# Designing a minibinder against the Saprospira chaperone Tir

The target was the molecular chaperone Tir from Saprospira, possibly a single domain of it.

Target sequence: MNSFEKVKNYLLDMGHEISHESVEDNLFVLNNENQGICNLMLDCEGDVLVMEQHIFDIEEKDAAFLKRLLQINRELIHGAFVLDEEGRRVLFRDTLALENLDRNELESSINAMAIALVEHAEEFMDVAAK

Starting design: RRRRRREELFEEDSETSRRGRQRFIEIFVGLIDAAGQPEYWYRRFIPRAEEEGSDFFDELVEALEEVIERRRRAQ

Modelled complex:
């Protein structure tokens, strides 16, 4: 069973609905409004699963908040808050090795996103409201 | 890169401030609903919506009200 099919089986076993699937691109997109999953991208290309979700937008010039993101990232057990290439979107991103990946590792990474978002929600709201 | 281009094809348009604001509200409210705590956050944000006059907090409070009503009807 290739890594793409293995990841698909784990997602279905967890009860997730796959809103978009592309075998050509080795890509899944998940949506589950009740769990804060909004266009969560899972990219299985190569040896690494990349998980990524757009959280909110920022002003490029908010240097104090960018420093704060780096400090928050130091506290995270899984993943990190990063910027897109243009520096305008804050994304949550995690990477997992596909070799010997099990269901629990994938589920833990997804849950870590939810935990981090709730833990820092008020701080993010203050920035997003601007 | 191929991954970058695909992400652009499937991402929502984030250039509108209304869409960026709506995405965060959707994510957060979903998490709070799943955690069973919408009333706690509703009470916490009502004063801010009243004081700040911000469309963001008005939309957030409205979304929380919808979750609270939906949960009450399901009981």
């Amino acid at each position: 069973m290739n890594s793409f099919e293995k990841v698909k089986n784990y997602l279905l076993d967890m009860g997730h609905e796959i809103s978009h699937e592309s075998v050509e691109d080795n890509l899944f997109v998940l949506n589950n409004e009740n769990q804060g999953i909004c266009n969560l991208m899972l990219d299985c290309e190569g040896d690494v699963l990349v998980m990524e979700q757009h959280i909110f937008d920022i002003e490029e010039k908010d240097a104090a908040f960018l420093k704060r993101l780096l400090q928050i990232n130091r506290e995270l057990i899984h993943g990190a808050f990063v910027l897109d290439e243009e520096g305008r979107r804050v994304l949550f991103r995690d990477t997992l090795a596909l070799e010997n990946l099990d269901r629990n590792e994938l589920e833990s990474s997804i849950n870590a996103m939810a935990i981090a978002l709730v833990e820092h929600a008020e701080e993010f709201m203050d920035v997003a409201a601007k | 890169r191929r991954r970058r281009r695909r992400e652009e094809l499937f991402e929502e348009d984030s250039e509108t401030s209304r869409r960026g604001r709506q995405r965060f509200i959707e994510i957060f409210v979903g998490l709070i609903d799943a955690a069973g705590q919408p009333e706690y956050w509703y009470r916490r944000f009502i004063p801010r919506a009243e004081e700040e006059g911000s469309d963001f907090f008005d939309e957030l409070v409205e979304a929380l009200e919808e979750v609270i009503e939906r949960r009450r009807r399901a009981q």

The starting design was a helical minibinder of 75 residues, rich in arginine and glutamate, which the model could not place on the target with confidence. Every structure and effect described here was computed, not measured, with outcomes resting on how a structure prediction model rated the interface. Each variant was made from, and compared with, the best design up to that point, called the parent sequence.

## 1. Phe56→Val

Predicted affinity was essentially unchanged by Phe56→Val. The substitution replaced an aromatic ring in the binder's fourth helix with a small, branched side chain. Neither version had a reliable placement, so the comparison said little about what this position needed. The parent sequence was kept.

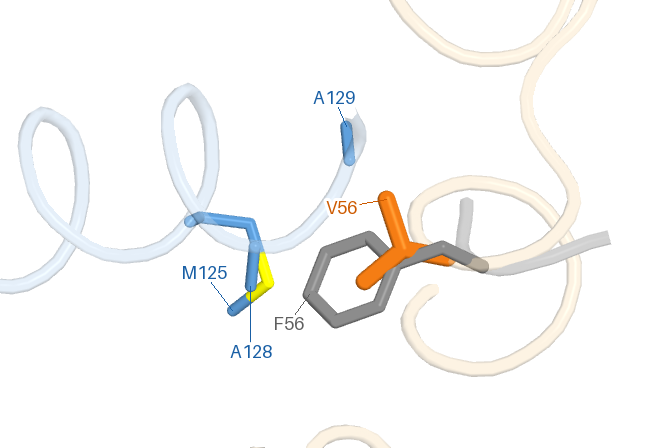
Phe56→Val near target Met125, Ala128 and Ala129, with the old side chain in gray, the new one in orange and target residues in blue. Each close-up shows one of several predicted models, with close polar atoms joined by dashes; the description keeps to bonds found in a majority of the models.

## 2. Glu7→Phe/Leu31→Trp

With Glu7→Phe/Leu31→Trp, the design was less likely to bind, by the model. Large aromatic groups entered the binder's first and second helices, and a negative charge was removed. The binding mode stayed uncertain, leaving no contacts to explain the decline, and both substitutions were dropped.

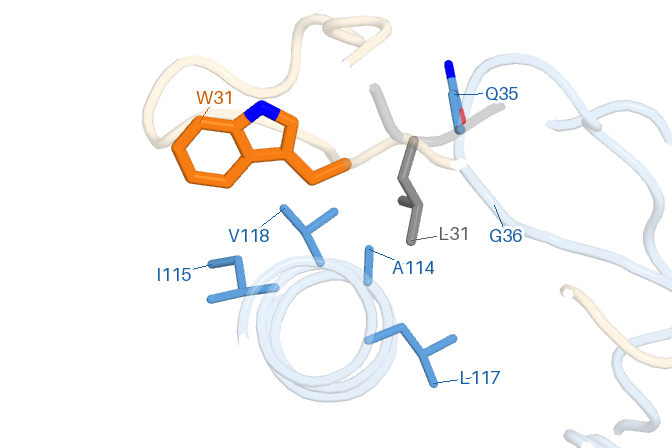
Leu31→Trp beside target Gln35, Gly36, Ala114, Leu117 and Val118.

## 3. Arg23→His

Arg23→His increased predicted affinity, and the model now placed the binder confidently. From the binder's second helix, His23 packed against target strand residues Cys38, His54 and Ile55 and hydrogen-bonded to the backbone of His54. A compact ring with polar nitrogens can pack closely while satisfying an exposed backbone group, which may explain its advantage over long, flexible arginine. This variant became the parent sequence.

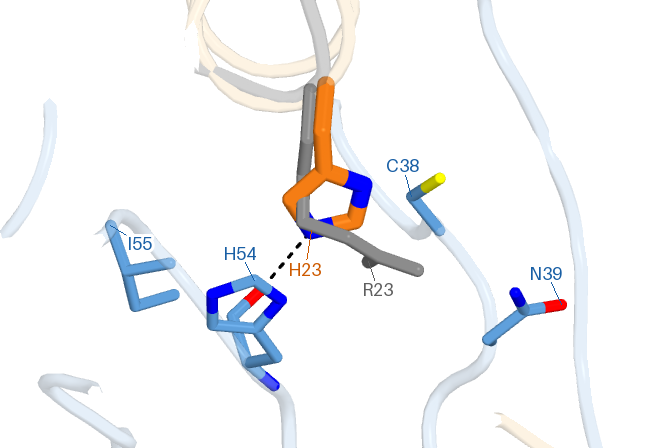
Arg23→His with target Cys38, Asn39, His54 and Ile55.

## 4. His23→Leu/Leu31→Asp

Predicted affinity fell sharply with His23→Leu/Leu31→Asp, and the binder's placement became uncertain again. Leucine could not supply His23's hydrogen bond to the target backbone. Aspartate put a charge where binder Leu31 had rested on target Gln35, Gly36, Ala114, Leu117 and Val118, a largely nonpolar surface. Either substitution could have done the damage, and neither was kept.

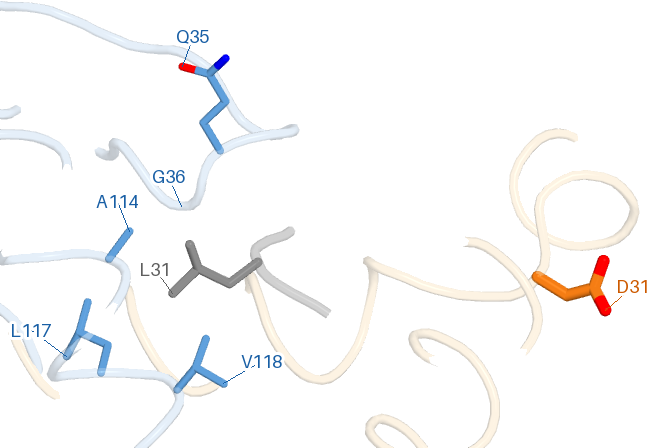
Leu31→Asp laid onto the earlier design's pose, with target Gln35, Gly36, Ala114, Leu117 and Val118.

## 5. Arg2→Tyr/Phe57→Val

The model rated Arg2→Tyr/Phe57→Val less likely to bind and found no dependable pose for it. Binder Arg2 had formed a salt bridge with target Asp43 and hydrogen bonds to the backbone of Glu45 and Val48. Binder Phe57, in the fourth helix, had touched target Ala129. Losing the charge pair or the ring's packing could account for the decrease, and the parent sequence stood.

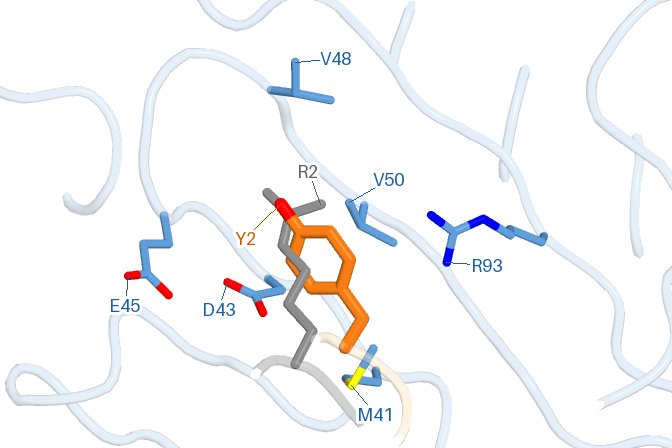
Arg2→Tyr near target Asp43, Glu45 and Val48.

## 6. Leu31→Met

Leu31→Met left predicted affinity about where it was. Methionine retained the contacts with target Gly36, Ala114 and Leu117, gave up Gln35 and Val118, and reached Met113, while binder Ala34 picked up Gln35. One medium-sized hydrophobic side chain apparently served as well as another, and the substitution was not adopted.

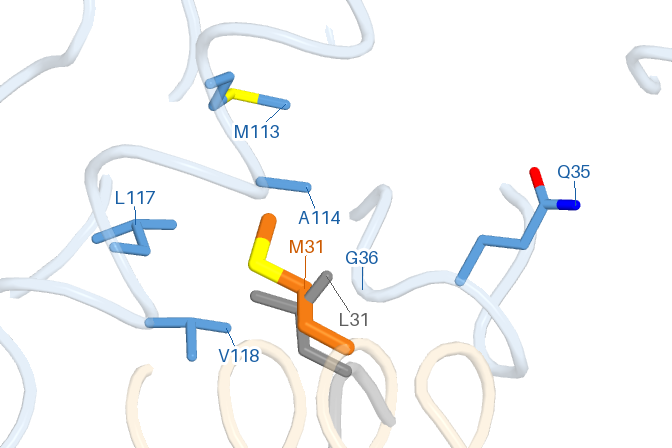
Leu31→Met among target Gly36, Met113, Ala114, Leu117 and Val118.

## 7. Phe28→Tyr

Phe28→Tyr made the design far less likely to bind, by the model, and no reliable pose remained. In the binder's second helix, Phe28 had packed against target helix residues Ala121 and Met125. Tyrosine adds only a hydroxyl, so the likely explanation was that this nonpolar site lacked either room or a hydrogen-bonding partner for it. The variant was discarded.

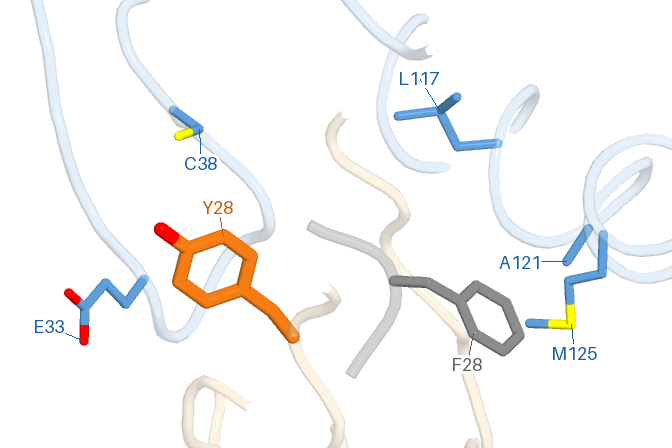
Phe28→Tyr laid onto the earlier design's pose, near target Leu117, Ala121 and Met125.

## 8. Leu31→Ala

Predicted affinity rose with Leu31→Ala. Alanine touched only target Ala114 and Leu117, giving up Gln35, Gly36 and Val118. Elsewhere, binder Ala35 met target Val118 and binder Trp41 met target Ala121, although binder His23 lost target Ile55.

The smaller side chain may have let neighboring residues settle against the target helix. That reading fitted the neutral result for methionine and the declines in the variants carrying tryptophan or aspartate here. Ala31 was carried forward.

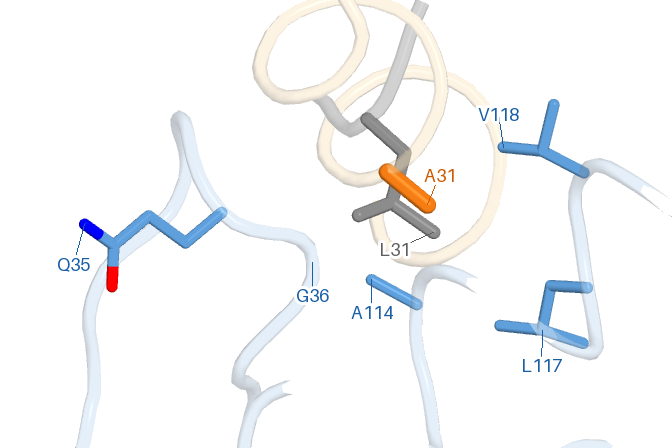
Leu31→Ala with target Gln35, Gly36, Ala114, Leu117 and Val118.

## 9. Arg6→Glu/Phe24→Tyr

A large decrease in predicted affinity followed Arg6→Glu/Phe24→Tyr, and the model could no longer position the binder reliably. Binder Arg6 had formed a salt bridge with target Glu52, which glutamate would be expected to repel. Binder Phe24 had sat among target Ile55, Phe56, Phe124, Met125 and Ala128, a hydrophobic pocket probably ill suited to a hydroxyl. The two effects could not be separated, and both substitutions were dropped.

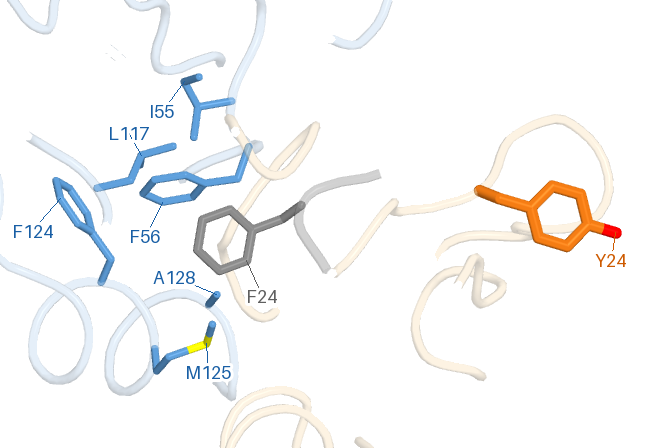
Phe24→Tyr laid onto the earlier design's pose, among target Ile55, Phe56, Phe124, Met125 and Ala128.

## 10. Leu9→Ile/Arg48→Asn/Phe56→Leu

By the model, Leu9→Ile/Arg48→Asn/Phe56→Leu was much less likely to bind, and its placement was uncertain. Binder Leu9 had made no consistent contact with the target. Arg48, in the binder's third helix, had paired with target Asp126, and binder Phe56 had covered target Met125, Ala128 and Ala129. Weakening both contacts with the same target helix may have been costly, but no single substitution could be blamed. The parent sequence was retained.

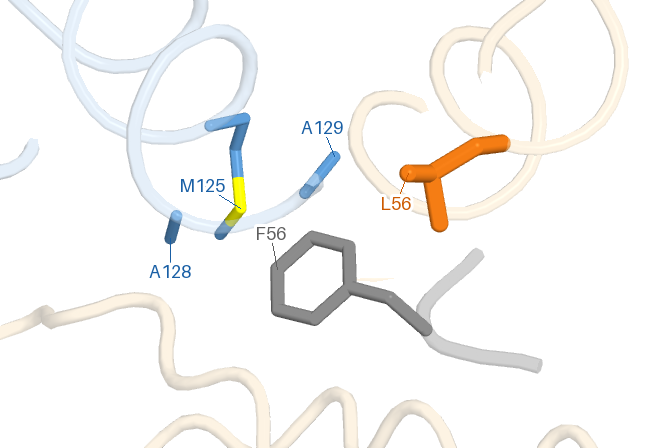
Phe56→Leu laid onto the earlier design's pose, beside target Met125, Ala128 and Ala129.

## 11. Arg3→Ser

Arg3→Ser made no appreciable difference to predicted affinity. Both side chains only grazed Glu85 in a target loop, suggesting that this position near the binder's N-terminus contributed little. A new contact between binder Leu9 and target Leu27 brought no evident benefit, and Arg3 stayed.

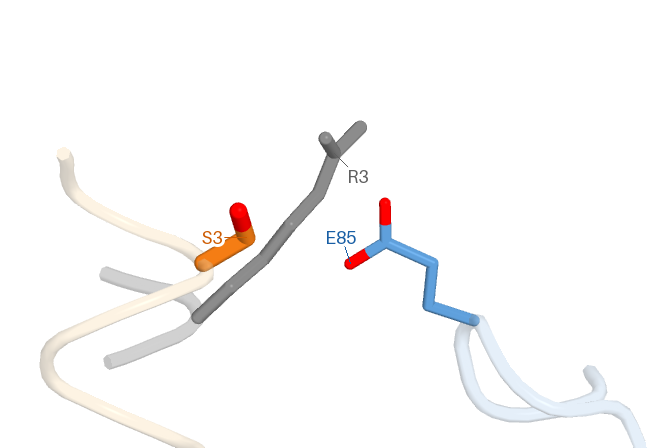
Arg3→Ser near target Glu85.

## 12. Phe10→Tyr/Phe28→Leu

The design became more likely to bind, by the model, with Phe10→Tyr/Phe28→Leu. In the binder's first helix, Phe10 had touched target Asn39. Tyr10 instead lay against target strand residues Met41, Glu52, His54, Arg89 and Leu91, hydrogen-bonding to Glu52. This hydroxyl had a polar partner, which Tyr28 had probably lacked. Binder Leu28 stayed nonpolar and kept target Ala121 and Met125, though not Leu117.

Binder Arg6 gained a salt bridge with target Asp43 but came near the like-charged Arg93. Binder Leu9 reached target Asn39, and binder Trp41 lost target Glu122. Both substitutions entered the parent sequence, their separate contributions unknown.

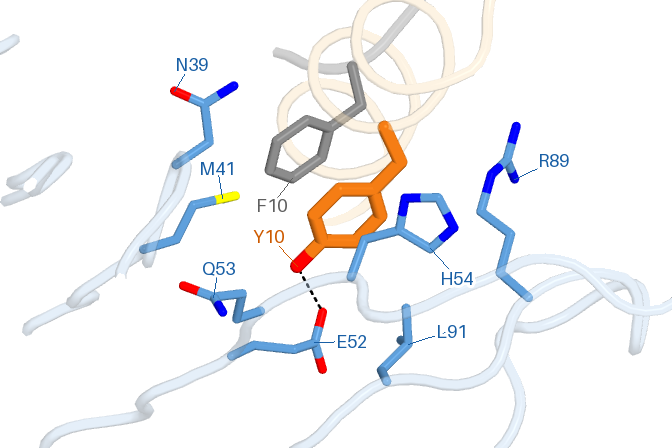
Phe10→Tyr with target Asn39, Met41, Glu52, His54, Arg89 and Leu91.

## 13. Arg48→Tyr

Predicted affinity held steady with Arg48→Tyr. The salt bridge to target Asp126 gave way to packing and a hydrogen bond with Glu122 on the same target helix. That salt bridge thus seemed replaceable, at least by a long side chain able to reach another acidic residue. The parent sequence kept its arginine.

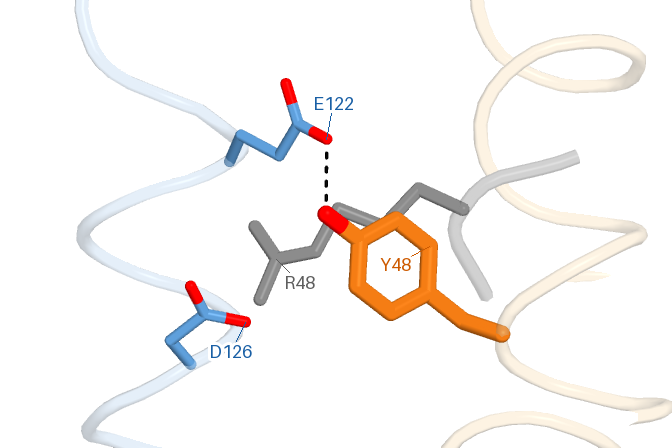
Arg48→Tyr beside target Glu122 and Asp126.

## 14. Leu9→Asn/Asp13→Ala/Ile27→Arg

Leu9→Asn/Asp13→Ala/Ile27→Arg decreased predicted affinity steeply. Binder Leu9 had packed on target Val29 and Asn39, whereas asparagine merely brushed Met41. Alanine at binder position 13 lost the hydrogen bond to target Asn39.

Binder Arg27 kept isoleucine's contacts with target Cys38 and Ile55 and hydrogen-bonded to His54, including its backbone. Binder His23, however, lost that backbone bond and its contact with Cys38, so arginine may have displaced it. Binder Ser14 also lost its hydrogen bond to target Asp57. A new bond from binder Arg21 to the backbone of target Ala129 evidently did not compensate, and the variant was dropped.

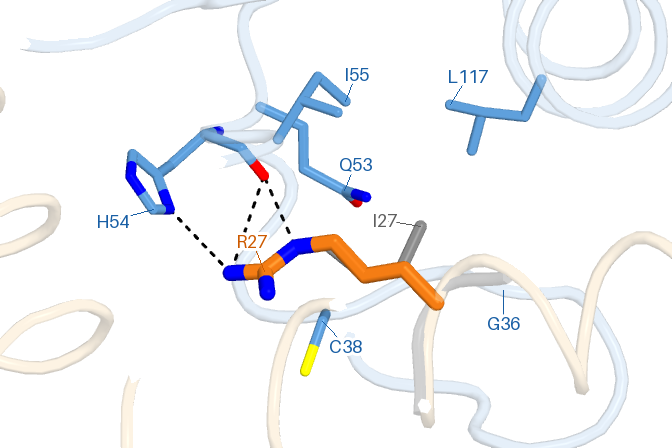
Ile27→Arg near target Cys38, Gln53, His54 and Ile55.

## 15. His23→Phe

With His23→Phe alone, the binder was far less likely to bind, by the model. Phenylalanine still packed against target Cys38 and His54 but could not hydrogen-bond to the backbone of His54. Binder Ile27 also lost target Gln53, while binder Arg6 and Ser14 gained polar contacts with target Glu52 and Arg89, respectively.

A ring by itself seemed insufficient. Together with the arginine and leucine results, this pointed to a need for both compact shape and a well-placed hydrogen bond. His23 was retained.

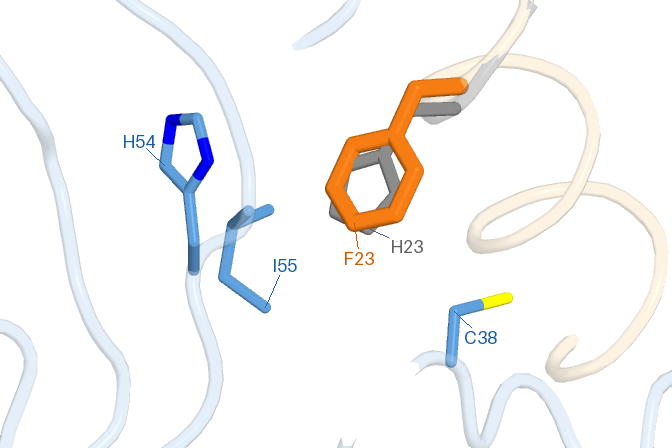
His23→Phe against target Cys38, His54 and Ile55.

## 16. Leu9→Ile/Glu26→Arg/Ile27→Val

Predicted affinity increased with Leu9→Ile/Glu26→Arg/Ile27→Val. Binder Glu26 had sat close to target Glu33, and arginine removed that like-charge pairing while still packing on Cys38. Binder Val27 kept target Cys38 and Ile55 but not Gln53, and binder Ile9 kept target Asn39 while trading Val29 for Met41. Binder Arg6 gained a salt bridge with target Glu52, and binder Ser14 switched its hydrogen bond from target Asp57 to Arg89.

Relief of repulsion was a plausible contributor, though no substitution was tested alone. Ile9's presence here also suggested that it had not been the main problem in variant 10. All three were carried forward.

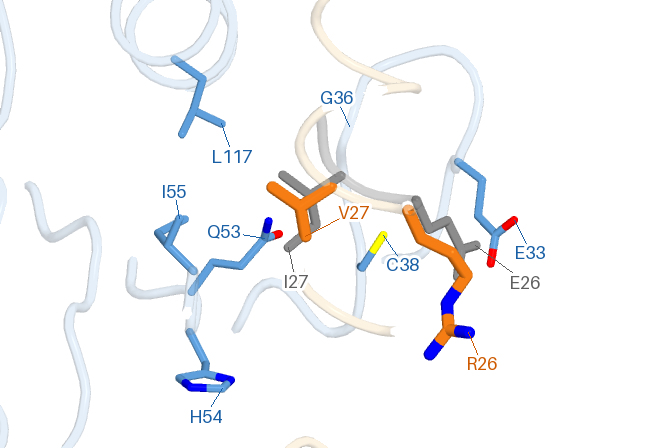
Ile27→Val and Glu26→Arg with target Glu33, Cys38, Gln53 and Ile55.

## 17. Val27→Thr/Gly30→His

Val27→Thr/Gly30→His brought a large drop in predicted affinity. Threonine resembles valine in shape but is polar, and it kept target Cys38 while losing Ile55. Gly30, in the binder's second helix, had only skimmed the target loop from Glu33 to Gly36, whereas histidine pressed against Glu33 and Gly36. Binder Tyr10 lost its packing on target Glu52, and binder Leu28 lost target Leu117. Added polarity, crowding or both may have disturbed the fit, and neither substitution was kept.

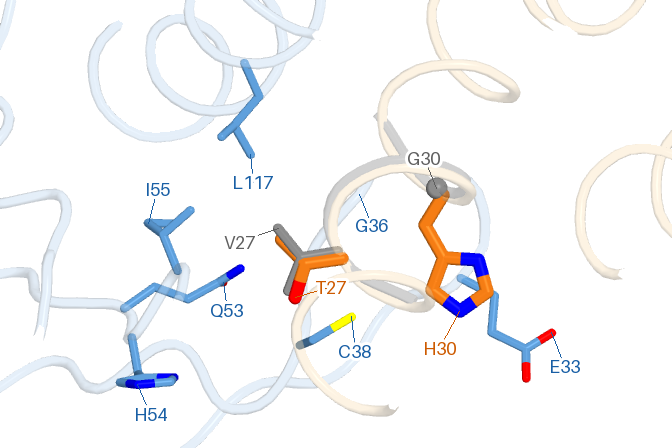
Val27→Thr and Gly30→His near target Glu33, Gly36, Cys38 and Ile55.

## 18. Arg3→Val/Asp13→Glu

The model found Arg3→Val/Asp13→Glu about as likely to bind as the parent sequence. Valine gave up binder Arg3's faint contact with target Glu85. The longer binder Glu13 preserved the hydrogen bond to target Asn39 and added one to His54, shifting its packing there. Binder Ser14 regained target Asp57, and binder Leu28 picked up target Met125. These extra contacts yielded no net predicted gain, so the parent sequence stayed.

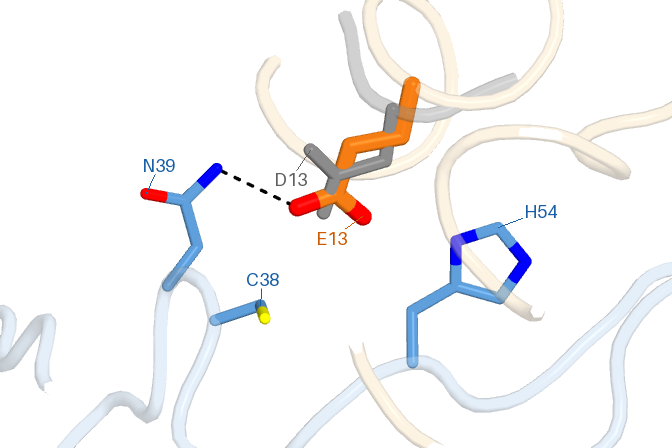
Asp13→Glu beside target Cys38, Asn39 and His54.

## 19. Gly20→Ser/Phe24→Leu

Gly20→Ser/Phe24→Leu raised predicted affinity. In the binder's second helix, Gly20 had scarcely reached target Asp57, but serine packed against it and hydrogen-bonded to its backbone. Binder Leu24 kept the hydrophobic contacts with target Ile55, Phe56, Phe124 and Met125, giving up only Ala128.

Binder Arg21 gained a hydrogen bond to the backbone of target Ala128, binder Ser14 bonded to target Asp57, and binder Ile9 reached target Val29. Packing was lost between binder Asp13, Ala35 and Trp41 and target Asn39, Val118 and Ala121, respectively. The new backbone bonds, an easier fit for leucine, or both could explain the gain. The pair was kept.

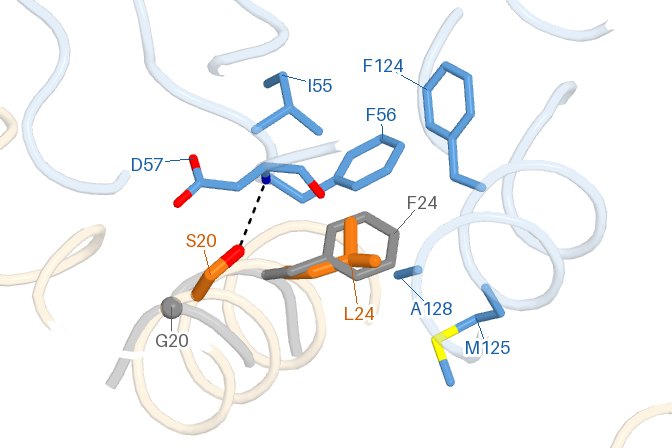
Phe24→Leu and Gly20→Ser with target Ile55, Phe56, Asp57, Phe124 and Met125.

## The final design

Variant 19 was the best design overall. By the model, it was far more likely to bind than the starting design, and its interface was predicted with confidence. It carried Leu9→Ile/Phe10→Tyr/Gly20→Ser/Arg23→His/Phe24→Leu/Glu26→Arg/Ile27→Val/Phe28→Leu/Leu31→Ala.

Final sequence: RRRRRREEIYEEDSETSRRSRQHLIRVLVGAIDAAGQPEYWYRRFIPRAEEEGSDFFDELVEALEEVIERRRRAQ

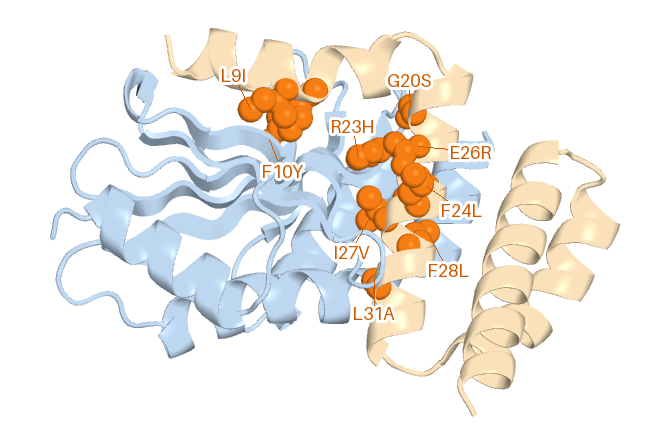
The whole final complex, with the target in pale blue, the binder in pale orange and side chains that differ from the starting design as orange spheres.

## What this target wants from a binder

The predictions favored a binder whose second helix laid modest nonpolar side chains against the target's strands and helical surface. Binder Leu24 sat among target Ile55, Phe56, Phe124 and Met125, while binder Val27, Leu28 and Ala31 covered target Cys38, Ala114, Leu117, Ala121 and Met125. Binder Phe45, Phe56, Phe57 and Leu60 also gathered around target Met125. Single substitutions supported a small residue at binder position 31 and, most clearly, histidine at 23, hydrogen-bonded to the backbone of target His54.

Around this core, the favored design matched polar groups to partners. Binder Tyr10 bonded to target Glu52, and binder Ser20 to the backbone of target Asp57. Binder Arg2 and Arg6 faced target Asp43, Glu45 and Glu52, while binder Arg44 and Arg48 faced target Glu122 and Asp126. Binder positions 3 and 48 tolerated some change.

The predictions argued most directly against phenylalanine at binder position 23 and tyrosine at 28. Less certainly, because these changes came in combinations, they disfavored polar or charged groups at binder positions 9, 24, 27 and 31, bulk at 30 and 31, and acidic residues at 6 and 26, where the target already presented negative charge.